# Designing a minibinder against a bacterial DUF5655 domain-containing protein

Target sequence: MVQKWIAELKKKTGRSLEEWIALVKKEGPKGYLTVAVRCVEEQYSGPKAKLRPVFDALLKLGKSLGDDVKACPCKTILPLYRNCVFAQIKPATNTRVDLGFALTPYKGKLPKRLINTGGLAKKDRVTHRIEISSVEQIDDEVKKWLKTAYDPDQ

Starting binder sequence: MSDEEYKKILVEKIKKLKKSVKNKEELDSLREQLKEVKETLKKIKTSKSKLISELYIAQVNAYFENPDEYKGQEKDVYEILSAFEQLVKND

Predicted structure:
């Protein structure tokens, strides 16, 4: 069971998660490995399975920002971080992925597409989101805001 | 200080953080305690479990940095920290 889940996670989650799984498989307790494998598979199962291509594209884009980008699945989200979380990928509904951003330092005008999450009042690193329903909606504006969130988190 | 002494300190800091999670302490307290855990781990030079310890810390940090995800899942975070404690004890 653990070997099968590790192989499936490598195929579906990308390179840095595969490296984590290989290390957990080699050195980690079974309980941790089972939780890590389940997180991404459960997030994109059933009616949310069709969102997987959006997730894969956003994860690839987020990892392309720099070699220091890490991803660590939680139960319902996948945060992207360097030292702190700068972005978050969440299958928010059966038809929509929410891409969250940590934009507290940004002082410029914000487009309508960036929805304020109320995160600052909740001490959440994620302060804004863009809603994405298809791979085609991952455009230069999404890339810009990911970079804008990424750059200050050193 | 020796790696074994730092490992004992690390276990005690993980135990304290587990109590703080169980008692639902404020996020600022949880984040500061996790920072102390990270700093203690850095001082251990030789550990078979260091990379996996870093993964546990990263997962707990992801919860603490995302309060809507963390709230309602304190029991899951407590279990992650319990597994982390056991890993360090068995190292």
């Amino acid at each position: 069971m653990v070997q099968k889940w590790i192989a499936e996670l490598k195929k579906k989650t990308g390179r840095s998660l595969e490296e984590w799984i290989a290390l957990v498989k080699k050195e980690g307790p079974k309980g941790y490995l089972t939780v890590a494998v389940r997180c991404v598979e459960e997030q994109y199962s059933g009616p949310k399975a069709k969102l997987r291509p959006v997730f894969d594209a956003l994860l690839k884009l987020g990892k392309s920002l720099g070699d220091d980008v890490k991803a660590c699945p939680c139960k319902t989200i996948l945060p992207l971080y360097r030292n702190c979380v700068f972005a978050q990928i969440k299958p928010a509904t059966n038809t929509r992925v929410d891409l969250g951003f940590a934009l507290t330092p940004y002082k410029g005008k914000l487009p309508k597409r960036l929805i304020n999450t109320g995160g600052l009042a909740k001490k959440d690193r994620v302060t804004h989101r863009i809603e994405i329903s298809s791979v085609e909606q991952i455009d230069d504006e999404v890339k810009k805001w990911l970079k804008t969130a990424y750059d200050p988190d050193q | 200080m020796s790696d074994e002494e730092y490992k004992k300190i690390l276990v005690e800091k993980i135990k304290k953080l587990k109590k703080s999670v169980k008692n639902k302490e404020e996020l600022d307290s949880l984040r500061e305690q996790l920072k102390e855990v990270k700093e203690t781990l850095k001082k251990i030079k030789t550990s078979k479990s260091k990379l996996i310890s870093e993964l546990y810390i990263a997962q707990v940090n992801a919860y603490f940095e995302n309060p809507d995800e963390y709230k309602g899942q304190e029991k899951d975070v407590y279990e992650i920290l319990s597994a982390f404690e056991q890993l360090v004890k068995n190292d």

All structures and outcomes here are computed predictions rather than measurements, and real binding may differ.

## The binder's third helix and its surroundings

Trial 1. How does changing the binder's tyrosine 56 to leucine affect complex formation?

Result: Complex formation is predicted to be favoured. Tyr56, in the third helix, rests against the target's Pro29 and Tyr32, whereas the smaller leucine finds no lasting partner. The binder shifts, and its Leu51 and Ile52 leave target Leu23. These lost contacts do not explain the improvement. The variant becomes the parent sequence, on which further changes are made.

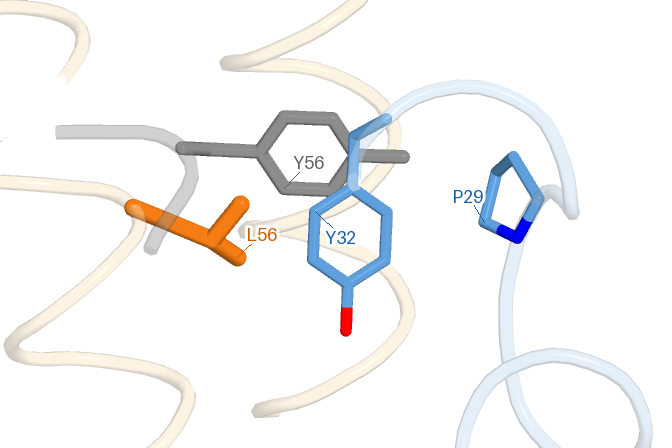
Tyrosine 56 to leucine beside target Pro29 and Tyr32, with the old side chain gray, the new one orange and target residues blue. The close-ups each come from a single predicted structure, whose polar contacts are dashed; the discussion ignores those that don't recur across predictions.

Trial 2. What would you expect changing lysine 38 to alanine, glutamate 54 to methionine, aspartate 68 to glutamate and serine 82 to histidine to do to binding?

Result: They are expected to weaken it. Binder Asp68, in the loop after the third helix, forms a salt bridge with target Lys122. Lys38 only grazes target Asn83, and Glu54 and Ser82 have no stable partners. Although glutamate preserves the charge at 68, the variant cannot be placed reliably on the target, and the cause is unclear. The parent sequence stays.

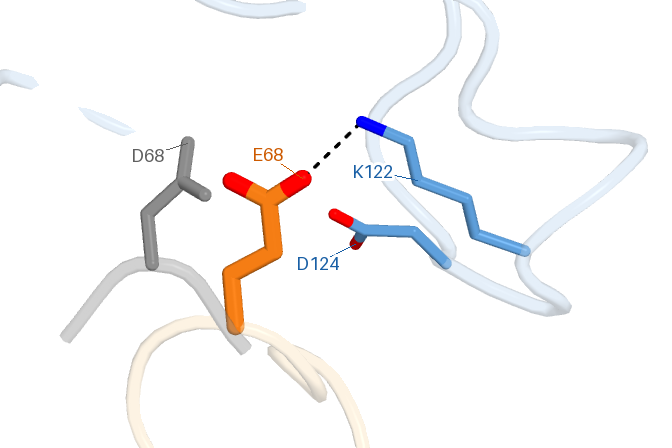
Aspartate 68 to glutamate, with target Lys122 and Asp124.

Trial 3. Weaker or stronger: the binder after changing serine 49 to tryptophan, leucine 55 to tryptophan, leucine 56 to tryptophan and glutamine 86 to serine?

Result: Weaker, by prediction. None of these residues consistently touches the target in the parent sequence, and the variant has no dependable binding arrangement. Three bulky rings in and just before the third helix may crowd the interface or disturb the binder's fold. The changes are dropped.

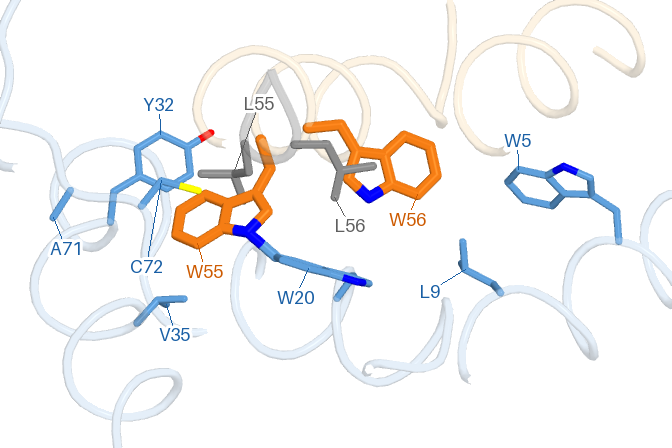
Leucines 55 and 56 to tryptophan, with target residues including Trp20, Tyr32, Val35 and Cys72.

Trial 4. Does changing aspartate 28 to asparagine, arginine 31 to alanine, isoleucine 52 to valine and alanine 83 to glutamate make a better or a worse binder?

Result: A far worse binder is predicted. In the binder's second helix, Asp28 forms a salt bridge with target Lys123, and Arg31 hydrogen-bonds to that lysine's backbone. Ile52 leans on target Val24, while Ala83 has no regular partner. Removing the charged groups and trimming the hydrophobic contact could each contribute, but the variant's placement is too uncertain to tell. The parent sequence stands.

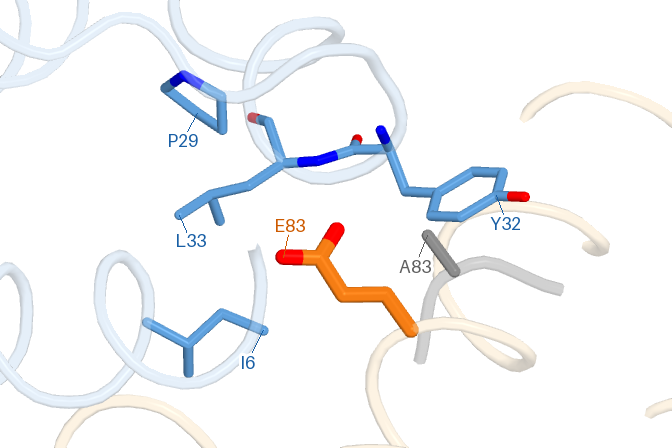
Alanine 83 to glutamate, with target Ile6, Pro29, Tyr32 and Leu33.

Trial 5. A quick check on leucine 51 to phenylalanine with isoleucine 52 to histidine: gain, loss, or wash?

Result: A large predicted loss. Early in the binder's third helix, Ile52 touches target Val24 and Leu51 has no lasting contact. Histidine is more polar than isoleucine and may suit a valine neighbour poorly, while phenylalanine adds bulk next door. No trustworthy complex emerges, and neither change is kept.

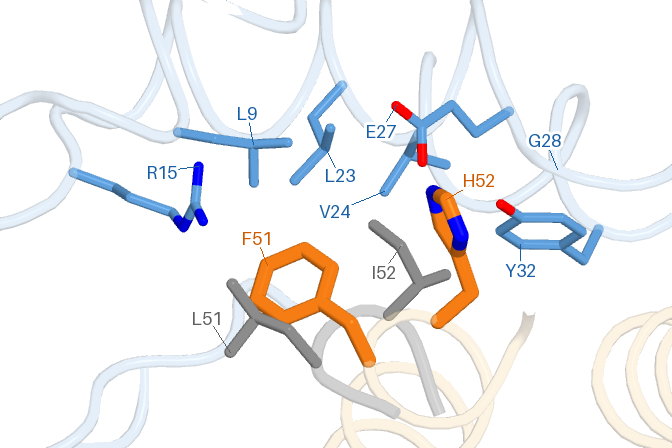
Isoleucine 52 to histidine and leucine 51 to phenylalanine, with target residues including Leu23, Val24 and Glu27.

Trial 6. How does complex formation respond to changing lysine 38 to leucine, alanine 58 to tyrosine, glutamine 59 to tyrosine and tyrosine 63 to glutamine?

Result: It is predicted to be strongly disfavoured. Along the binder's third helix, Ala58 meets target Tyr81 and Tyr63 meets target Cys74. Gln59 lies against target Cys72 and hydrogen-bonds to the backbone of target Pro73, while Lys38 is peripheral. The new tyrosines may be too large for this surface, though without a reliable complex that remains an inference. The parent sequence is retained.

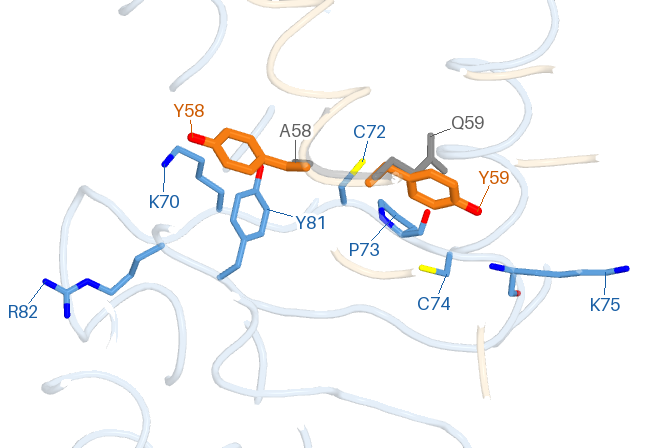
Glutamine 59 and alanine 58 to tyrosine, overlaid on the parent's pose, with target residues including Cys72, Pro73 and Tyr81.

## The binder's loop after the third helix and the flanking helices

Trial 7. What should changing glutamate 54 to lysine, proline 67 to glutamine, glutamine 73 to glutamate and alanine 83 to glutamine do to binding strength, if anything?

Result: They are expected to weaken it greatly. In the binder's loop, Pro67 sits against target Lys123 and Asp124, and Gln73 brushes target Lys75. Glu54 and Ala83 make no consistent contact. The variant finds no convincing position, perhaps because loop shape and surface charge change together. All four changes are discarded.

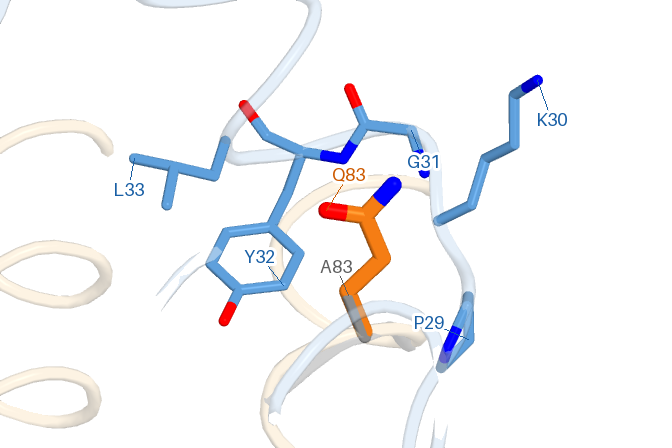
Alanine 83 to glutamine, overlaid on the parent's pose, with target Pro29 through Leu33.

Trial 8. Is the binder weaker or stronger after changing asparagine 61 to glutamine and glutamate 69 to aspartate?

Result: Much stronger, as modelled. Binder Asn61 only skims target Asn83 and Cys84, but the longer glutamine lies against target Tyr81. Binder Glu69 already hydrogen-bonds to the target's Thr76 side chain and the backbone of Lys75 and Thr76. Aspartate keeps those bonds and adds the backbone of target Ile77, suggesting that a shorter acid nestles better among this loop's backbone NH groups.

The binder also shifts, bringing Leu55 and Ala58 onto target Lys70 and Gln59 onto target Tyr32, while Asp28 and Arg31 lose their bonds to target Lys123. Neither change can be credited alone, and both enter the parent sequence.

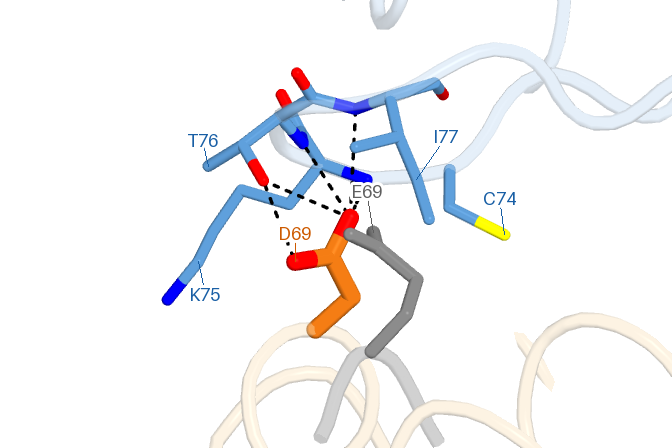
Glutamate 69 to aspartate, with target Cys74, Lys75, Thr76 and Ile77.

Trial 9. Would you judge the binder better or worse after changing glutamine 59 to methionine, asparagine 66 to valine, aspartate 76 to isoleucine and alanine 83 to phenylalanine?

Result: Far worse, according to the prediction. Binder Gln59 now hydrogen-bonds to target Tyr32 and the Pro73 backbone, and Asp76, in the fourth helix, forms a salt bridge with target Arg38. Asn66 touches target Ile77, and Ala83 touches target Pro29. Hydrophobic replacements cannot reproduce the polar bonds, which may be why no well-defined complex appears. The parent sequence stays.

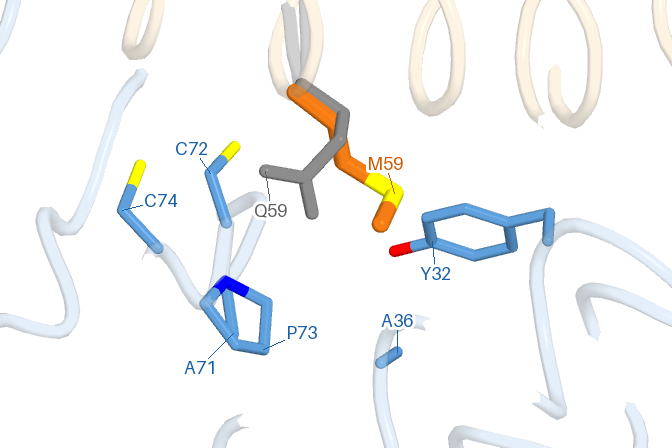
Glutamine 59 to methionine, overlaid on the parent's pose, with target residues including Tyr32, Cys72 and Pro73.

Trial 10. Gain, loss, or wash: isoleucine 52 to leucine, alanine 62 to isoleucine, glutamate 65 to alanine and glutamine 73 to glutamate?

Result: A large computed loss. Binder Ala62 and Glu65 both contact target Tyr81, with Glu65 also hydrogen-bonding to it. Ile52 meets target Leu23, and Gln73 meets target Lys75. Added bulk at 62 and a missing carboxylate at 65 could spoil the fit around that tyrosine, but the variant's position is unresolved. Nothing is carried forward.

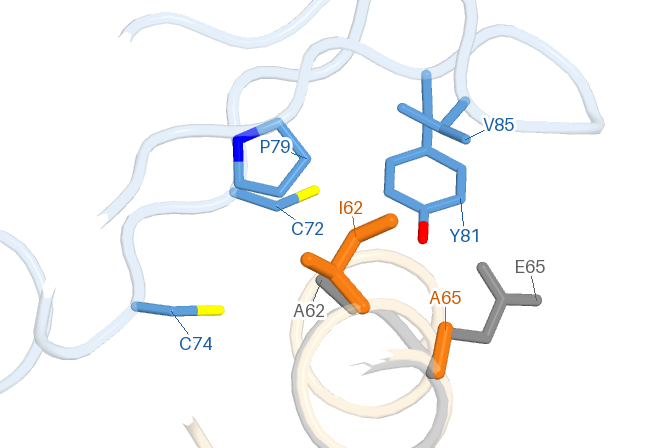
Alanine 62 to isoleucine and glutamate 65 to alanine, overlaid on the parent's pose, with target residues including Pro79, Tyr81 and Val85.

Trial 11. What happens to complex formation on changing glutamine 59 to valine and asparagine 66 to isoleucine?

Result: It is predicted to be heavily disfavoured. Valine cannot make the side-chain hydrogen bonds that binder Gln59 offers target Tyr32 and Pro73. Isoleucine might seem a good partner for target Ile77, which Asn66 touches, yet the pair yields no credible complex. Either change could be responsible, and both are dropped.

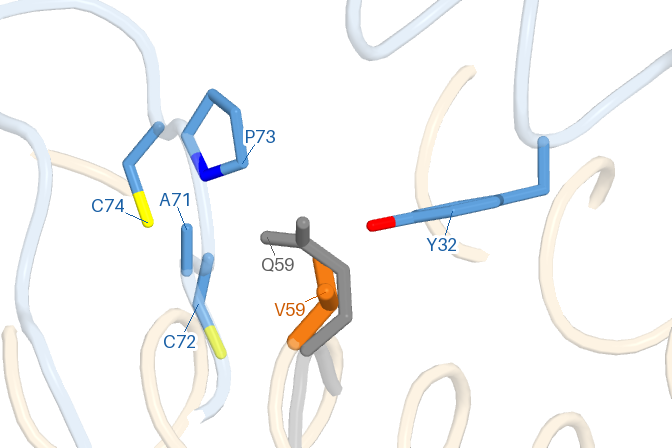
Glutamine 59 to valine, overlaid on the parent's pose, with target Tyr32 and Ala71 through Cys74.

Trial 12. What do you expect changing glutamine 59 to asparagine, proline 67 to glycine, glutamate 79 to isoleucine and alanine 83 to aspartate to do to binding?

Result: They are expected to strengthen it greatly. Binder Asn59 keeps an amide and the hydrogen bonds to target Tyr32 and Pro73. In the fourth helix, Ile79 settles on target Gly31, whereas glutamate only grazes target Val35. Asp83 retains alanine's contact with target Pro29 and adds hydrogen bonds to the backbone of target Gly31 and Tyr32. These lie near the start of a helix, where free NH groups often welcome a carboxylate.

Gly67 brushes target Asp124, replacing a proline that no longer has a steady partner. As the binder shifts, Lys38 and Gln61 gain hydrogen bonds to target Tyr81, and Glu65 loses its own. The contributions cannot be separated, and all four changes join the parent sequence.

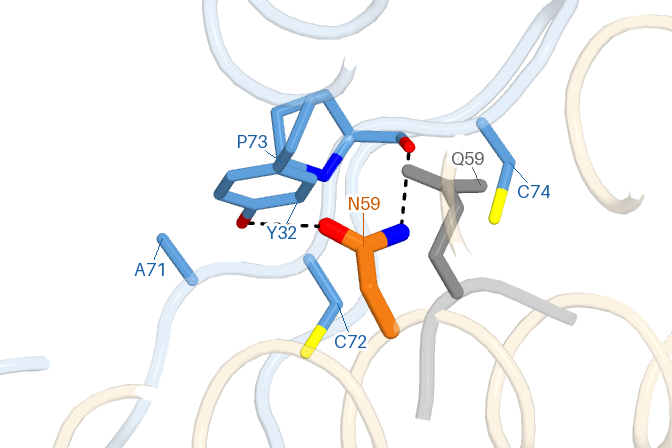
Glutamine 59 to asparagine, with target Tyr32 and Ala71 through Cys74.

## The surfaces around target Tyr32 and Tyr81

Trial 13. Weaker or stronger: the binder after changing isoleucine 80 to threonine?

Result: Much weaker, by prediction. Ile80, in the binder's fourth helix, presses against target Tyr32. The smaller, more polar threonine probably covers this aromatic residue poorly, and this change alone leaves the binder without a reliable placement. The parent sequence keeps isoleucine.

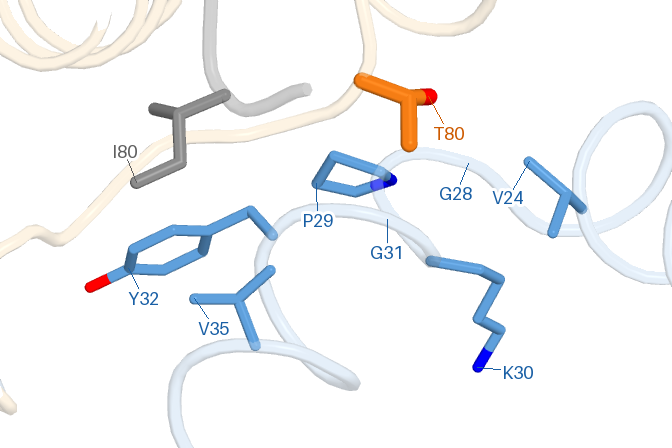
Isoleucine 80 to threonine, overlaid on the parent's pose, with target residues including Gly31, Tyr32 and Val35.

Trial 14. Does changing alanine 58 to tyrosine on its own make a better or a worse binder?

Result: A far worse binder is predicted. The small binder Ala58 fits against target Tyr81, and with tyrosine there the complex becomes uncertain. There is probably too little room for a ring, which also fits trial 6. Alanine stays.

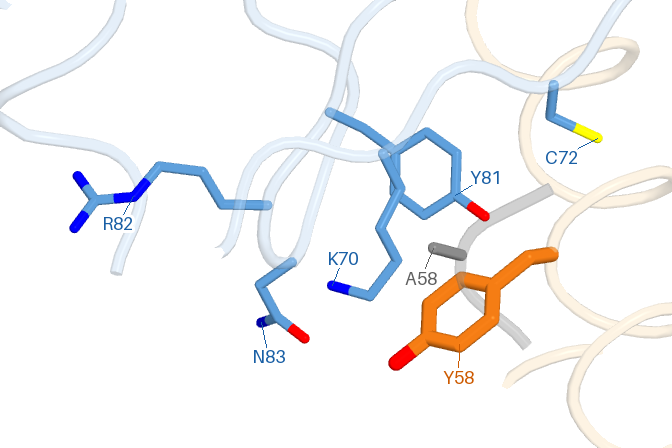
Alanine 58 to tyrosine, with target residues including Lys70, Cys72 and Tyr81.

Trial 15. A quick check on alanine 62 to valine with aspartate 83 to glutamate: gain, loss, or wash?

Result: A large predicted loss. Binder Val62 keeps alanine's contacts with target Cys72 and Pro79 and adds target Cys74. Glu83, however, gives up target Pro29 and the backbone bonds to Gly31 and Tyr32, touching target Trp5 instead. The binder moves: Arg31 gains a salt bridge with target Asp124, but Lys38 loses its bonds to target Tyr81 and Asn83. Glutamate may be too long for its site, or valine may push the third helix out of place. The parent sequence stands.

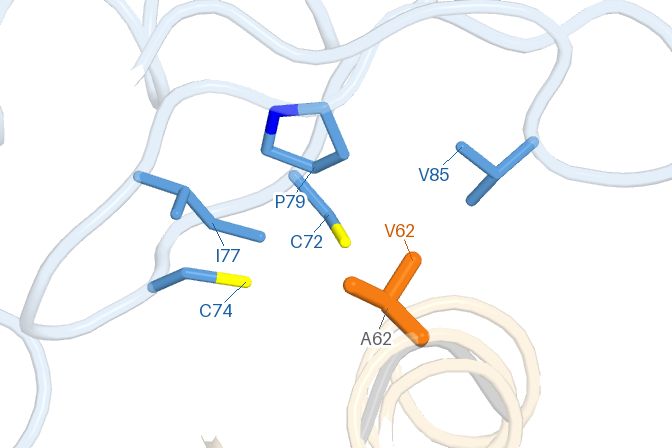
Alanine 62 to valine, with the parent overlaid on the new pose, beside target Cys72, Cys74, Ile77, Pro79 and Val85.

## The whole interface

The best design comes from trial 12 and is predicted to bind far better than the start. It carries Leu56, Asn59, Gln61, Gly67, Asp69, Ile79 and Asp83.

Best binder sequence: MSDEEYKKILVEKIKKLKKSVKNKEELDSLREQLKEVKETLKKIKTSKSKLISELLIANVQAYFENGDDYKGQEKDVYIILSDFEQLVKND

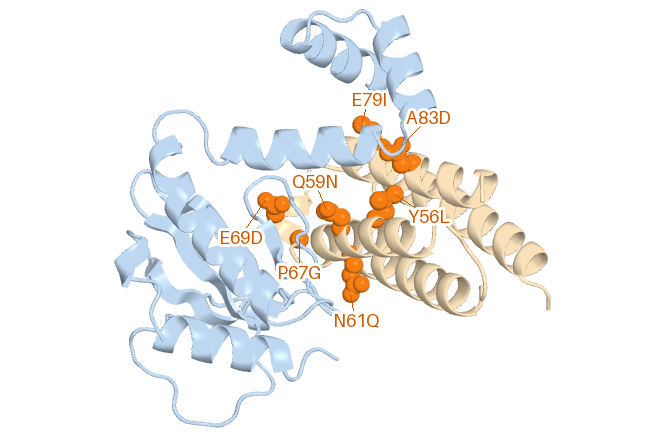
The whole final complex, with the target pale blue, the binder pale orange and side chains that differ from the start as orange spheres.

What does this target want from a binder? The predictions favour short polar side chains that meet its backbone: aspartate at binder position 69 for the target's Lys75 loop, aspartate at 83 for target Gly31 and Tyr32, and an amide at 59 for target Pro73. In the best design, binder Lys38 and Gln61 also hydrogen-bond to target Tyr81, and Asp76 pairs with target Arg38.

Single changes give the clearest evidence, favouring leucine over tyrosine at binder position 56, hydrophobic isoleucine at 80 against target Tyr32, and small alanine at 58 against target Tyr81. The predictions argue against a bulky ring at 58 or a small polar residue at 80. Less certainly, because the changes come in groups, they also argue against losing the amide at 59, enlarging Ala62 or lengthening the acid at 83.